# A nanobody against an antibiotic biosynthesis monooxygenase

The nanobody covers a largely nonpolar surface on its target, an antibiotic biosynthesis monooxygenase from Gammaproteobacteria. A helical stretch rich in leucine and alanine forms most of the site, and neighboring strands complete it. All structures, and all judgments of whether a mutation helps or harms binding, are computed rather than measured.

Target sequence: MLAISARIEVASKDIAAYIAAAQSIIEPTHAEPGCHLYAIAVDINLPNVIWITEQWENDDALLAHLAMPHIAEFMAFCGTVEITDMNVIRYDLSAVGPLVLPEA

Starting nanobody: QVQLQESGGGLVQPGGSLRLSCAASGFIDSRSILSWVRQAPGEGREWVSAILGVNGGAYYADSVKGRFTIARDNVKNTLYLLMDSLKSDDTAVYYCARIRPYAGSVSEFVIWGQGTQVTVSS

The predicted pose of the binder on its target:
Amino acid sequence: MLAISARIEVASKDIAAYIAAAQSIIEPTHAEPGCHLYAIAVDINLPNVIWITEQWENDDALLAHLAMPHIAEFMAFCGTVEITDMNVIRYDLSAVGPLVLPEA
Amino acid sequence: QVQLQESGGGLVQPGGSLRLSCAASGFIDSRSILSWVRQAPGEGREWVSAILGVNGGAYYADSVKGRFTIARDNVKNTLYLLMDSLKSDDTAVYYCARIRPYAGSVSEFVIWGQGTQVTVSS
Repeated sequence: MLAISARIEVASKDIAAYIAAAQSIIEPTHAEPGCHLYAIAVDINLPNVIWITEQWENDDALLAHLAMPHIAEFMAFCGTVEITDMNVIRYDLSAVGPLVLPEA
Repeated sequence: QVQLQESGGGLVQPGGSLRLSCAASGFIDSRSILSWVRQAPGEGREWVSAILGVNGGAYYADSVKGRFTIARDNVKNTLYLLMDSLKSDDTAVYYCARIRPYAGSVSEFVIWGQGTQVTVSS
């Protein structure tokens, strides 16, 4: 099980087009085998910053995702907008479950 | 350090054909997307076509579907765009791009060629 946290900064002139294109890939991505989480959000403090949160069953599911037509088309679109910063982090997950607070 | 160089543009009559080439210097990993993007005078960039390195799948914008064909020659490390049935609104500078999903930085995310001019005039 792995998670991905991506922070993407898009030039203000392009952010509306980016959001519209990104909305189109959400539902198809949820239908992919091994997709546990795929969410795209706008930063509440920085309206041109996008956060993407993903959780995948394994590396095979993630690699299959990169080969999907909807991802190829979205990534080709991303070449037409000005992305000014990008930071993508992988987490290898030892366990996943509801938050359980430590006992006092 | 991938570098991309387009060629094959020119002046053509409506209904004509052109083949664009994009020569790559350097390694292009199997997860990369090779893409054609065009920009008409006074317009924004428009995505035209892409090919996936992993499975070789080809994808097209609706405006060019059925008229354009993207192809890759791995031996020559070259991307092609075969353009048939050209129209005046296909007039643009055509760029090739290498896009790497999940790049760690902006400079690794996309690499552009210099562009080649295609002019379709009646």

Numbering is sequential along each chain and follows no antibody scheme. The nanobody's third binding loop, CDR3, spans the helical stretch and the strands, reaching target Glu54, Met75 and Ile83. CDR1 and CDR2 lie around target Leu63, Ala67 and Ala72, while the framework rests against target Glu73, Ala76, Gly79 and Thr80.

Every mutation is in the nanobody. Each mutant is built on and compared with the working design, the best so far, which at first is the starting sequence.

## Ile99Met + Phe109Leu

The double mutant Ile99Met + Phe109Leu is predicted to be a worse binder. In CDR3, Ile99 lies against target Met75 and Ala76, and Phe109 against target Met75, Cys78, Ile83 and Met86. Both replacements remain hydrophobic, which suggests that shape matters too, but the mutant cannot be placed reliably and neither mutation can be singled out.

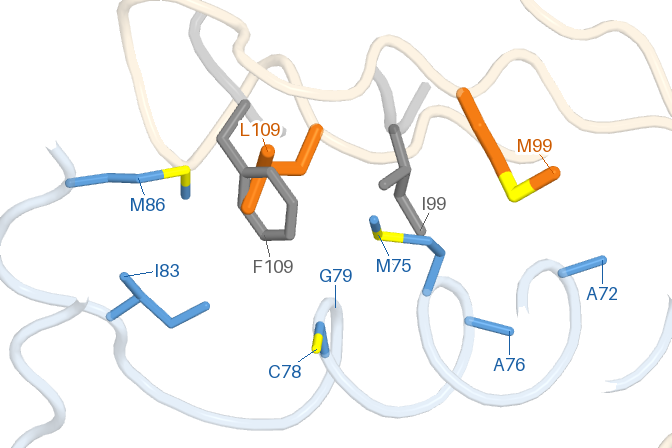
Ile99Met + Phe109Leu near target Met75, Ala76, Ile83 and Met86, with old side chains gray, new ones orange and target residues blue. These views use one predicted model apiece and draw its polar contacts as dashes; the discussion ignores those that don't recur across predictions.

## Tyr102Trp + Ala103Gly

With Tyr102Trp + Ala103Gly applied, binding is expected to fall. Tyr102 of CDR3 sits among target Ile4, Leu62, His65 and Leu66 and hydrogen bonds to target Glu54, while Ala103 only grazes target Met86 and Val88. The mutant's position is uncertain. The larger ring may fit poorly, glycine may loosen the loop, or both.

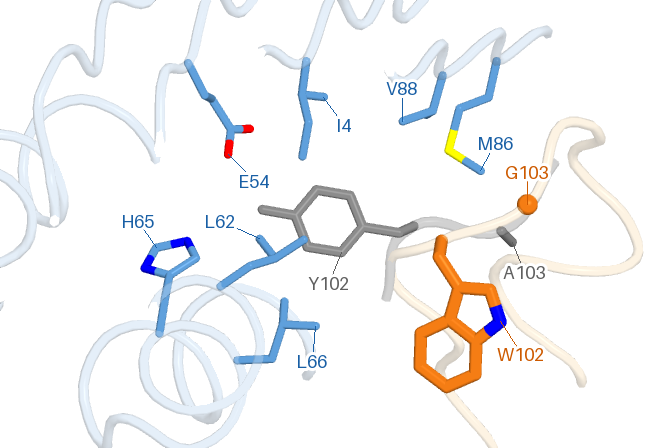
Tyr102Trp + Ala103Gly beside target Ile4, Glu54, His65, Leu66 and Val88.

## Ile99Gln

Ile99Gln gives a weaker predicted binder. It puts a polar amide where isoleucine meets target Met75 and Ala76. No dependable model of the complex emerges, but these nonpolar side chains would plausibly offer an amide little in exchange for the water it sheds.

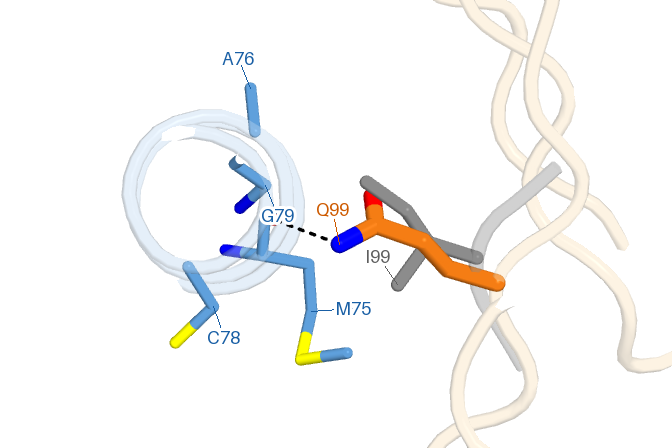
Ile99Gln with target Met75, Ala76, Cys78 and Gly79.

## Val110Lys

Incorporating Val110Lys is predicted to boost affinity. Valine at this CDR3 position has no consistent partner, whereas lysine reaches target Gly79 and hydrogen bonds to the backbone of Gly79 and Val81. A target helix ends here, and the carbonyls left exposed at helix ends suit an ammonium group, which may explain the gain. Lys110 joins the working design.

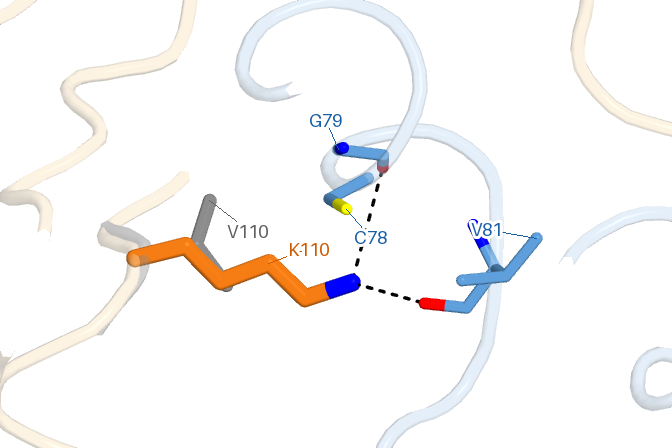
Val110Lys beside target Cys78, Gly79 and Val81.

## Tyr59His + Lys110Tyr

Tyr59His + Lys110Tyr is, by prediction, a much worse binder. Tyr59 of CDR2 covers target Pro69, Ala72 and Glu73, and histidine offers a smaller, more polar ring. Tyrosine at 110 removes the ammonium group that bonds to the target backbone. Either change could be costly, and the new contacts cannot be assigned with confidence.

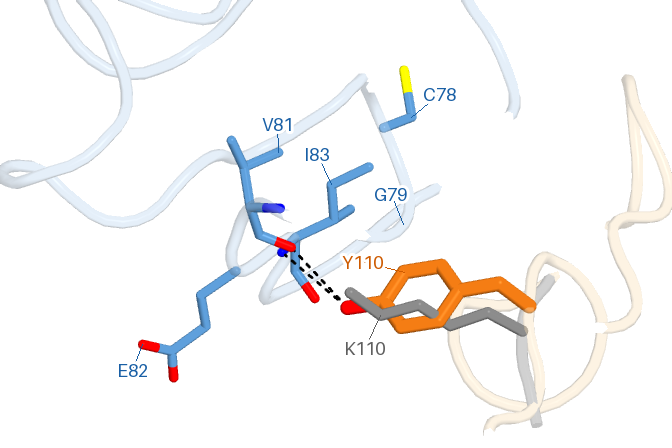
Lys110Tyr near target Gly79, Val81, Glu82 and Ile83.

## Tyr102Asn + Val106Trp

With Tyr102Asn + Val106Trp in place, predicted binding drops sharply. In the working design, Tyr102 hydrogen bonds to both Glu54 and His65 of the target, and Val106 of CDR3 lies along target Ile83, Thr84 and Asp85. Asparagine may be too short for the first site and tryptophan too bulky for the second, though no trustworthy structure is available to check either idea.

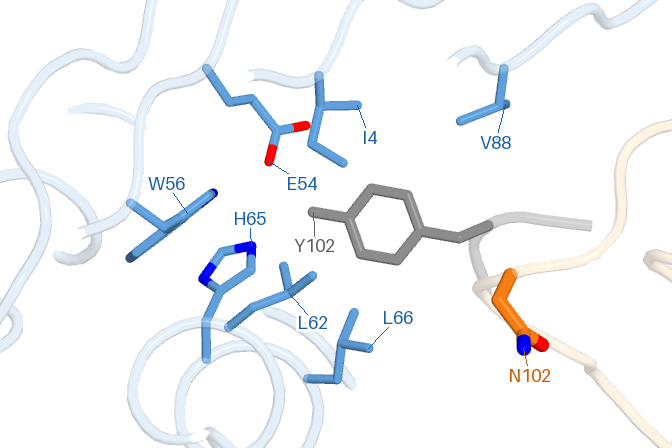
Tyr102Asn among target Ile4, Glu54, Trp56, His65 and Leu66.

## Ile99Thr

Ile99Thr yields a far worse binder in the calculations. Threonine keeps isoleucine's branching but is shorter and carries a hydroxyl. The mutant's placement is unresolved. As with glutamine, the likely cost is the loss of nonpolar surface against target Met75.

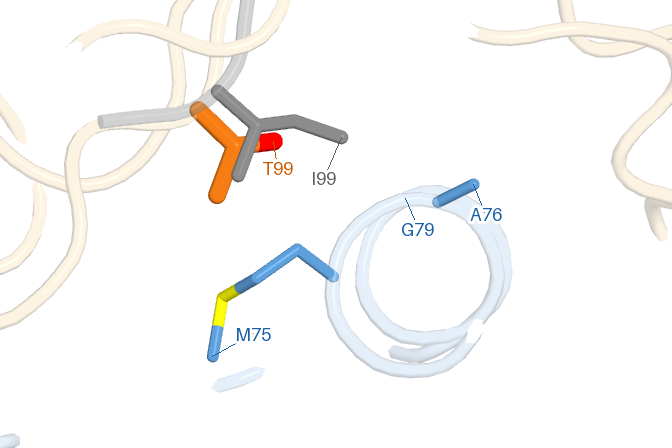
Ile99Thr with target Met75, Ala76 and Gly79.

## Arg31Tyr + Val54Ile

Introducing Arg31Tyr + Val54Ile is expected to raise affinity. In CDR1, Arg31 touches target Leu63, while tyrosine covers both Leu63 and Leu66. In CDR2, isoleucine keeps valine's contact with target Ala67. An aromatic ring plausibly suits the leucines better than a charged group does, although the credit cannot be divided between the mutations. Both are carried forward.

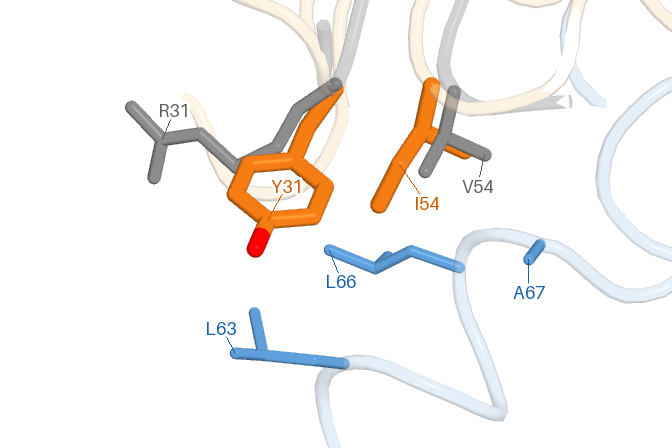
Arg31Tyr + Val54Ile alongside target Leu63, Leu66 and Ala67.

## Phe109Tyr

The Phe109Tyr mutant is modelled as a much worse binder. The ring stays against target Ile83 and Met86 but trades Cys78 for Met75. Elsewhere, nanobody Lys110 gains a hydrogen bond to the backbone of target Cys78, and nanobody Tyr59 loses target Glu73. These shifts hardly explain so large a decline, which may instead reflect burial of an unpaired hydroxyl among nonpolar side chains.

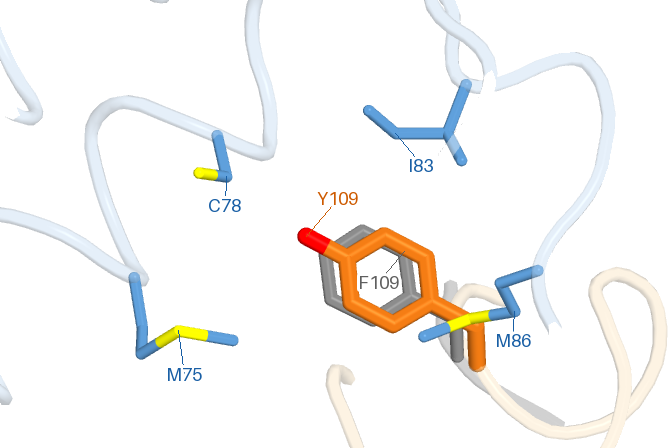
Phe109Tyr among target Met75, Cys78, Ile83 and Met86.

## Tyr102Trp

With Tyr102Trp applied alone, computed binding is reduced. Tryptophan retains target Leu66 but gives up the contacts with Ile4 and Leu62 and the hydrogen bonds to Glu54 and His65. Nanobody Tyr59 also parts from target Glu73. Aromatic character alone appears insufficient here: the site seems to favor a ring of tyrosine's size with a hydroxyl at its tip.

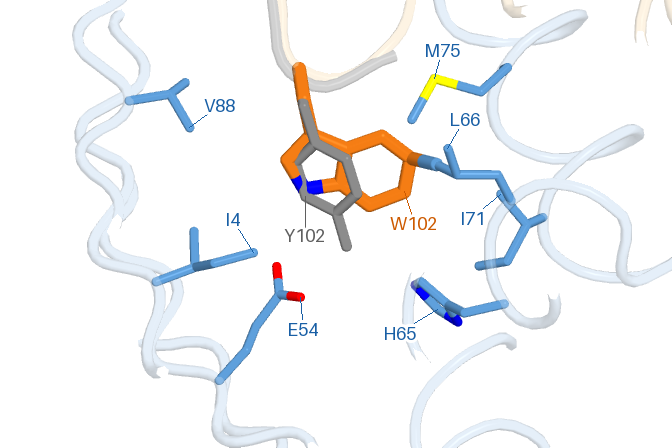
Tyr102Trp near target Ile4, Glu54, His65 and Leu66.

## Tyr31Asn + Ser105Leu

Tyr31Asn + Ser105Leu makes a far weaker predicted binder. Asparagine removes the ring that covers target Leu63 and Leu66, and leucine adds bulk in CDR3 where serine only brushes target Met86. Lost packing and crowding are both possible, but the complex is too uncertain to distinguish them.

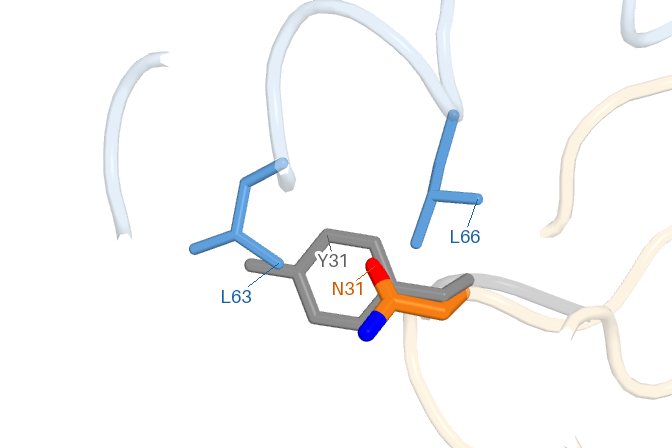
Tyr31Asn beside target Leu63 and Leu66.

## Tyr102Trp + Val106Ser

Incorporating Tyr102Trp + Val106Ser is predicted to reduce affinity. Tryptophan touches target Leu62 and Leu66, again without tyrosine's hydrogen bonds. Serine keeps target Ile83 and Asp85 but loses Thr84, and nanobody Tyr31 slips off target Leu66. Since tryptophan is unfavorable by itself, this mutant says little about serine.

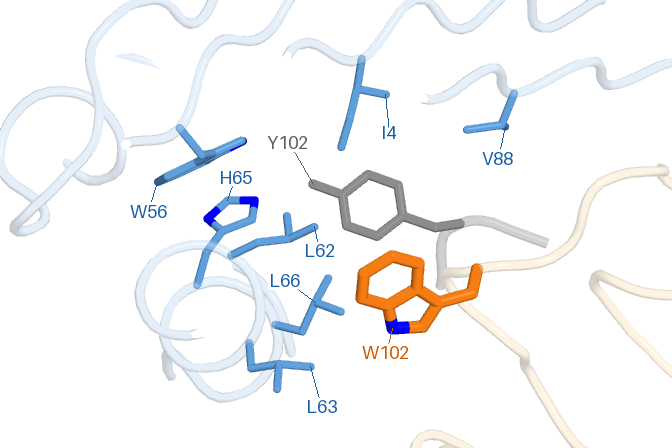
Tyr102Trp with target Ile4, Leu62, His65 and Leu66.

## Ile99Arg

The Ile99Arg mutant is expected to bind much less well. Isoleucine in the working design rests on target Met75 and Gly79. Arginine brings length and charge to this uncharged patch, and the mutant has no reliable modelled position. Together with the methionine, glutamine and threonine mutants, this suggests a preference for a compact hydrocarbon side chain.

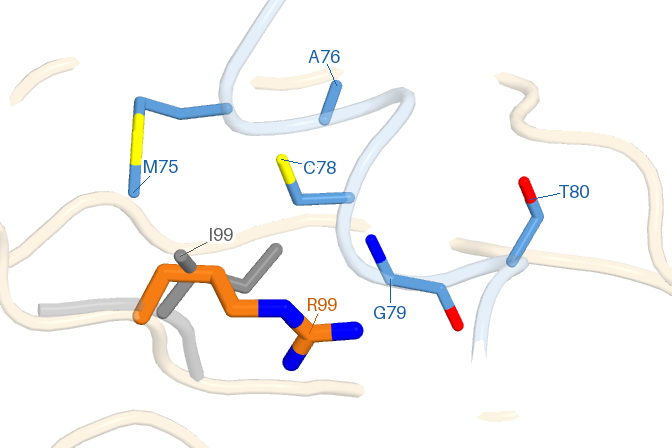
Ile99Arg near target Met75, Ala76, Gly79 and Thr80.

## Leu52Gln

With Leu52Gln applied, predicted binding is enhanced. Leucine in CDR2 simply leans on target Ala67. Glutamine keeps that contact, reaches target Ala72, and hydrogen bonds to the target backbone at Leu66, Ala67 and Met68. Nanobody Asn55 also gains a bond to the backbone of target Ala67. An amide can both donate and accept hydrogen bonds, which probably suits this place where a helix gives way to a loop. Gln52 enters the working design.

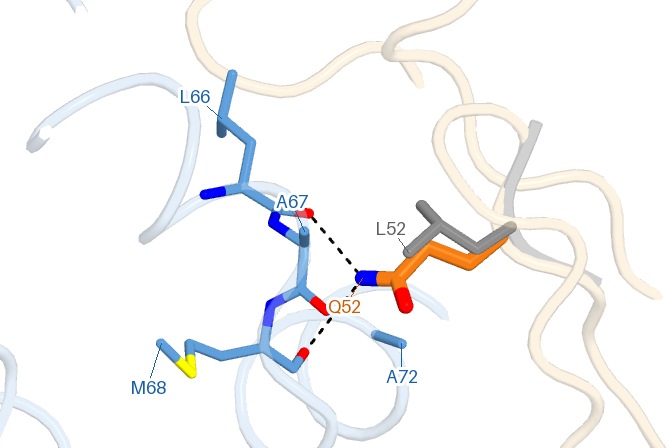
Leu52Gln beside target Leu66, Ala67, Met68 and Ala72.

## Tyr31Gly + Tyr102Trp

Tyr31Gly + Tyr102Trp gives a much poorer computed binder. Glycine makes no lasting contact in place of tyrosine's with target Leu63 and Leu66, and tryptophan holds only target Leu66. Nanobody Val106 gains target Met86, but Gln52 loses its bond to target Met68 and Ile99 leaves target Gly79. The decline exceeds that for Tyr102Trp alone, hinting that the ring at 31 matters, although the working design has changed in between.

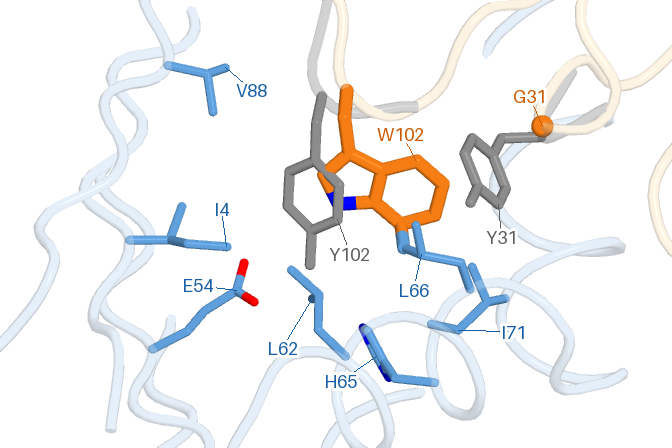
Tyr31Gly + Tyr102Trp near target Ile4, Glu54, Leu62 and Leu66.

## Gln52Met + Asn55Trp

Introducing Gln52Met + Asn55Trp is expected to lower affinity greatly. Methionine touches target Leu66, Ala67 and Ala72, and tryptophan meets Ala67, which nanobody Ile54 no longer reaches. The hydrogen bonds from both amides to the target backbone disappear. Nonpolar contact apparently cannot replace them, though the share of each mutation is unknown.

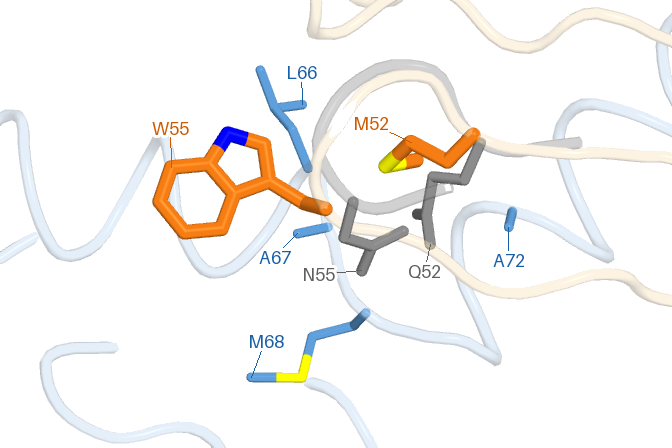
Gln52Met + Asn55Trp with target Leu66, Ala67, Met68 and Ala72.

## Tyr31Asp + Lys110Val

Tyr31Asp + Lys110Val is predicted to be a far worse binder. Aspartate loses target Leu63 and only skims Leu66, while valine gives up lysine's contact with target Gly79 and its bond to Val81. Nanobody Gln52 also loses its bond to target Met68, and Tyr59 and Ile99 lose target Glu73 and Gly79 respectively. Weakening two separate contacts may unsettle the wider interface.

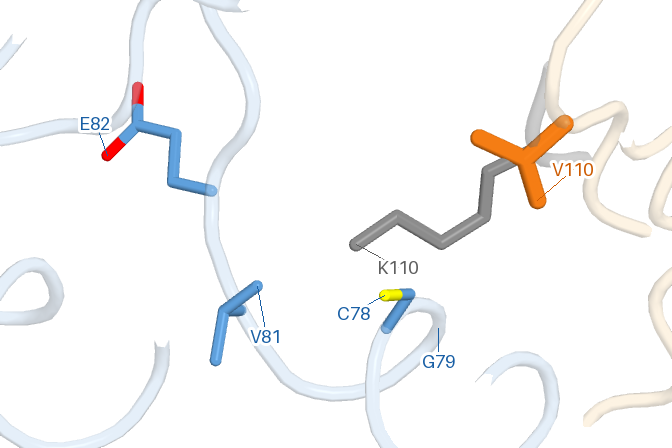
Lys110Val beside target Cys78, Gly79, Val81 and Glu82.

## The final design and the target's preferences

The best design carries Arg31Tyr + Leu52Gln + Val54Ile + Val110Lys. It is predicted to bind far better than the starting nanobody, and its interface is modelled with moderate confidence.

Final nanobody: QVQLQESGGGLVQPGGSLRLSCAASGFIDSYSILSWVRQAPGEGREWVSAIQGINGGAYYADSVKGRFTIARDNVKNTLYLLMDSLKSDDTAVYYCARIRPYAGSVSEFKIWGQGTQVTVSS

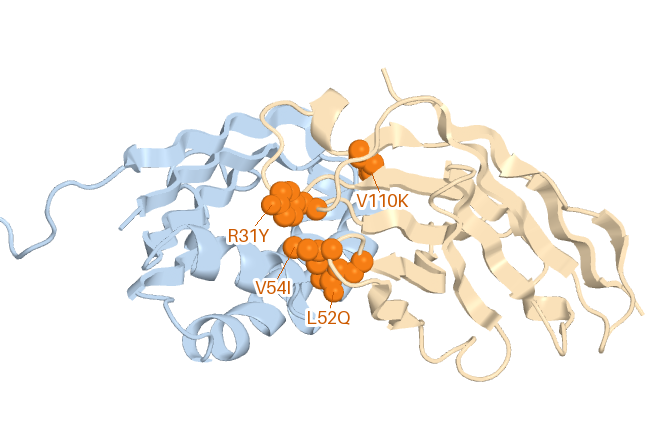
The whole final complex, with the target pale blue, the nanobody pale orange and the side chains that differ from the start as orange spheres.

The predictions favor a closely fitted nonpolar center, with nanobody Ile99 against target Met75 and nanobody Phe109 among target Cys78, Ile83 and Met86. They favor tyrosine at 102, where it combines ring packing with a hydrogen bond to target Glu54. An aromatic ring at 31, over target Leu63 and Leu66, also appears useful, though that evidence comes only from paired mutations.

Around this center, the predictions favor polar side chains that reach the target backbone at helix ends: amides at 52 and 55 near target Ala67, and lysine at 110 near target Gly79 and Val81. They argue against polarity or charge at 99, a hydroxyl on the ring at 109, tryptophan at 102, and exchanging the backbone-binding side chains for hydrophobic ones.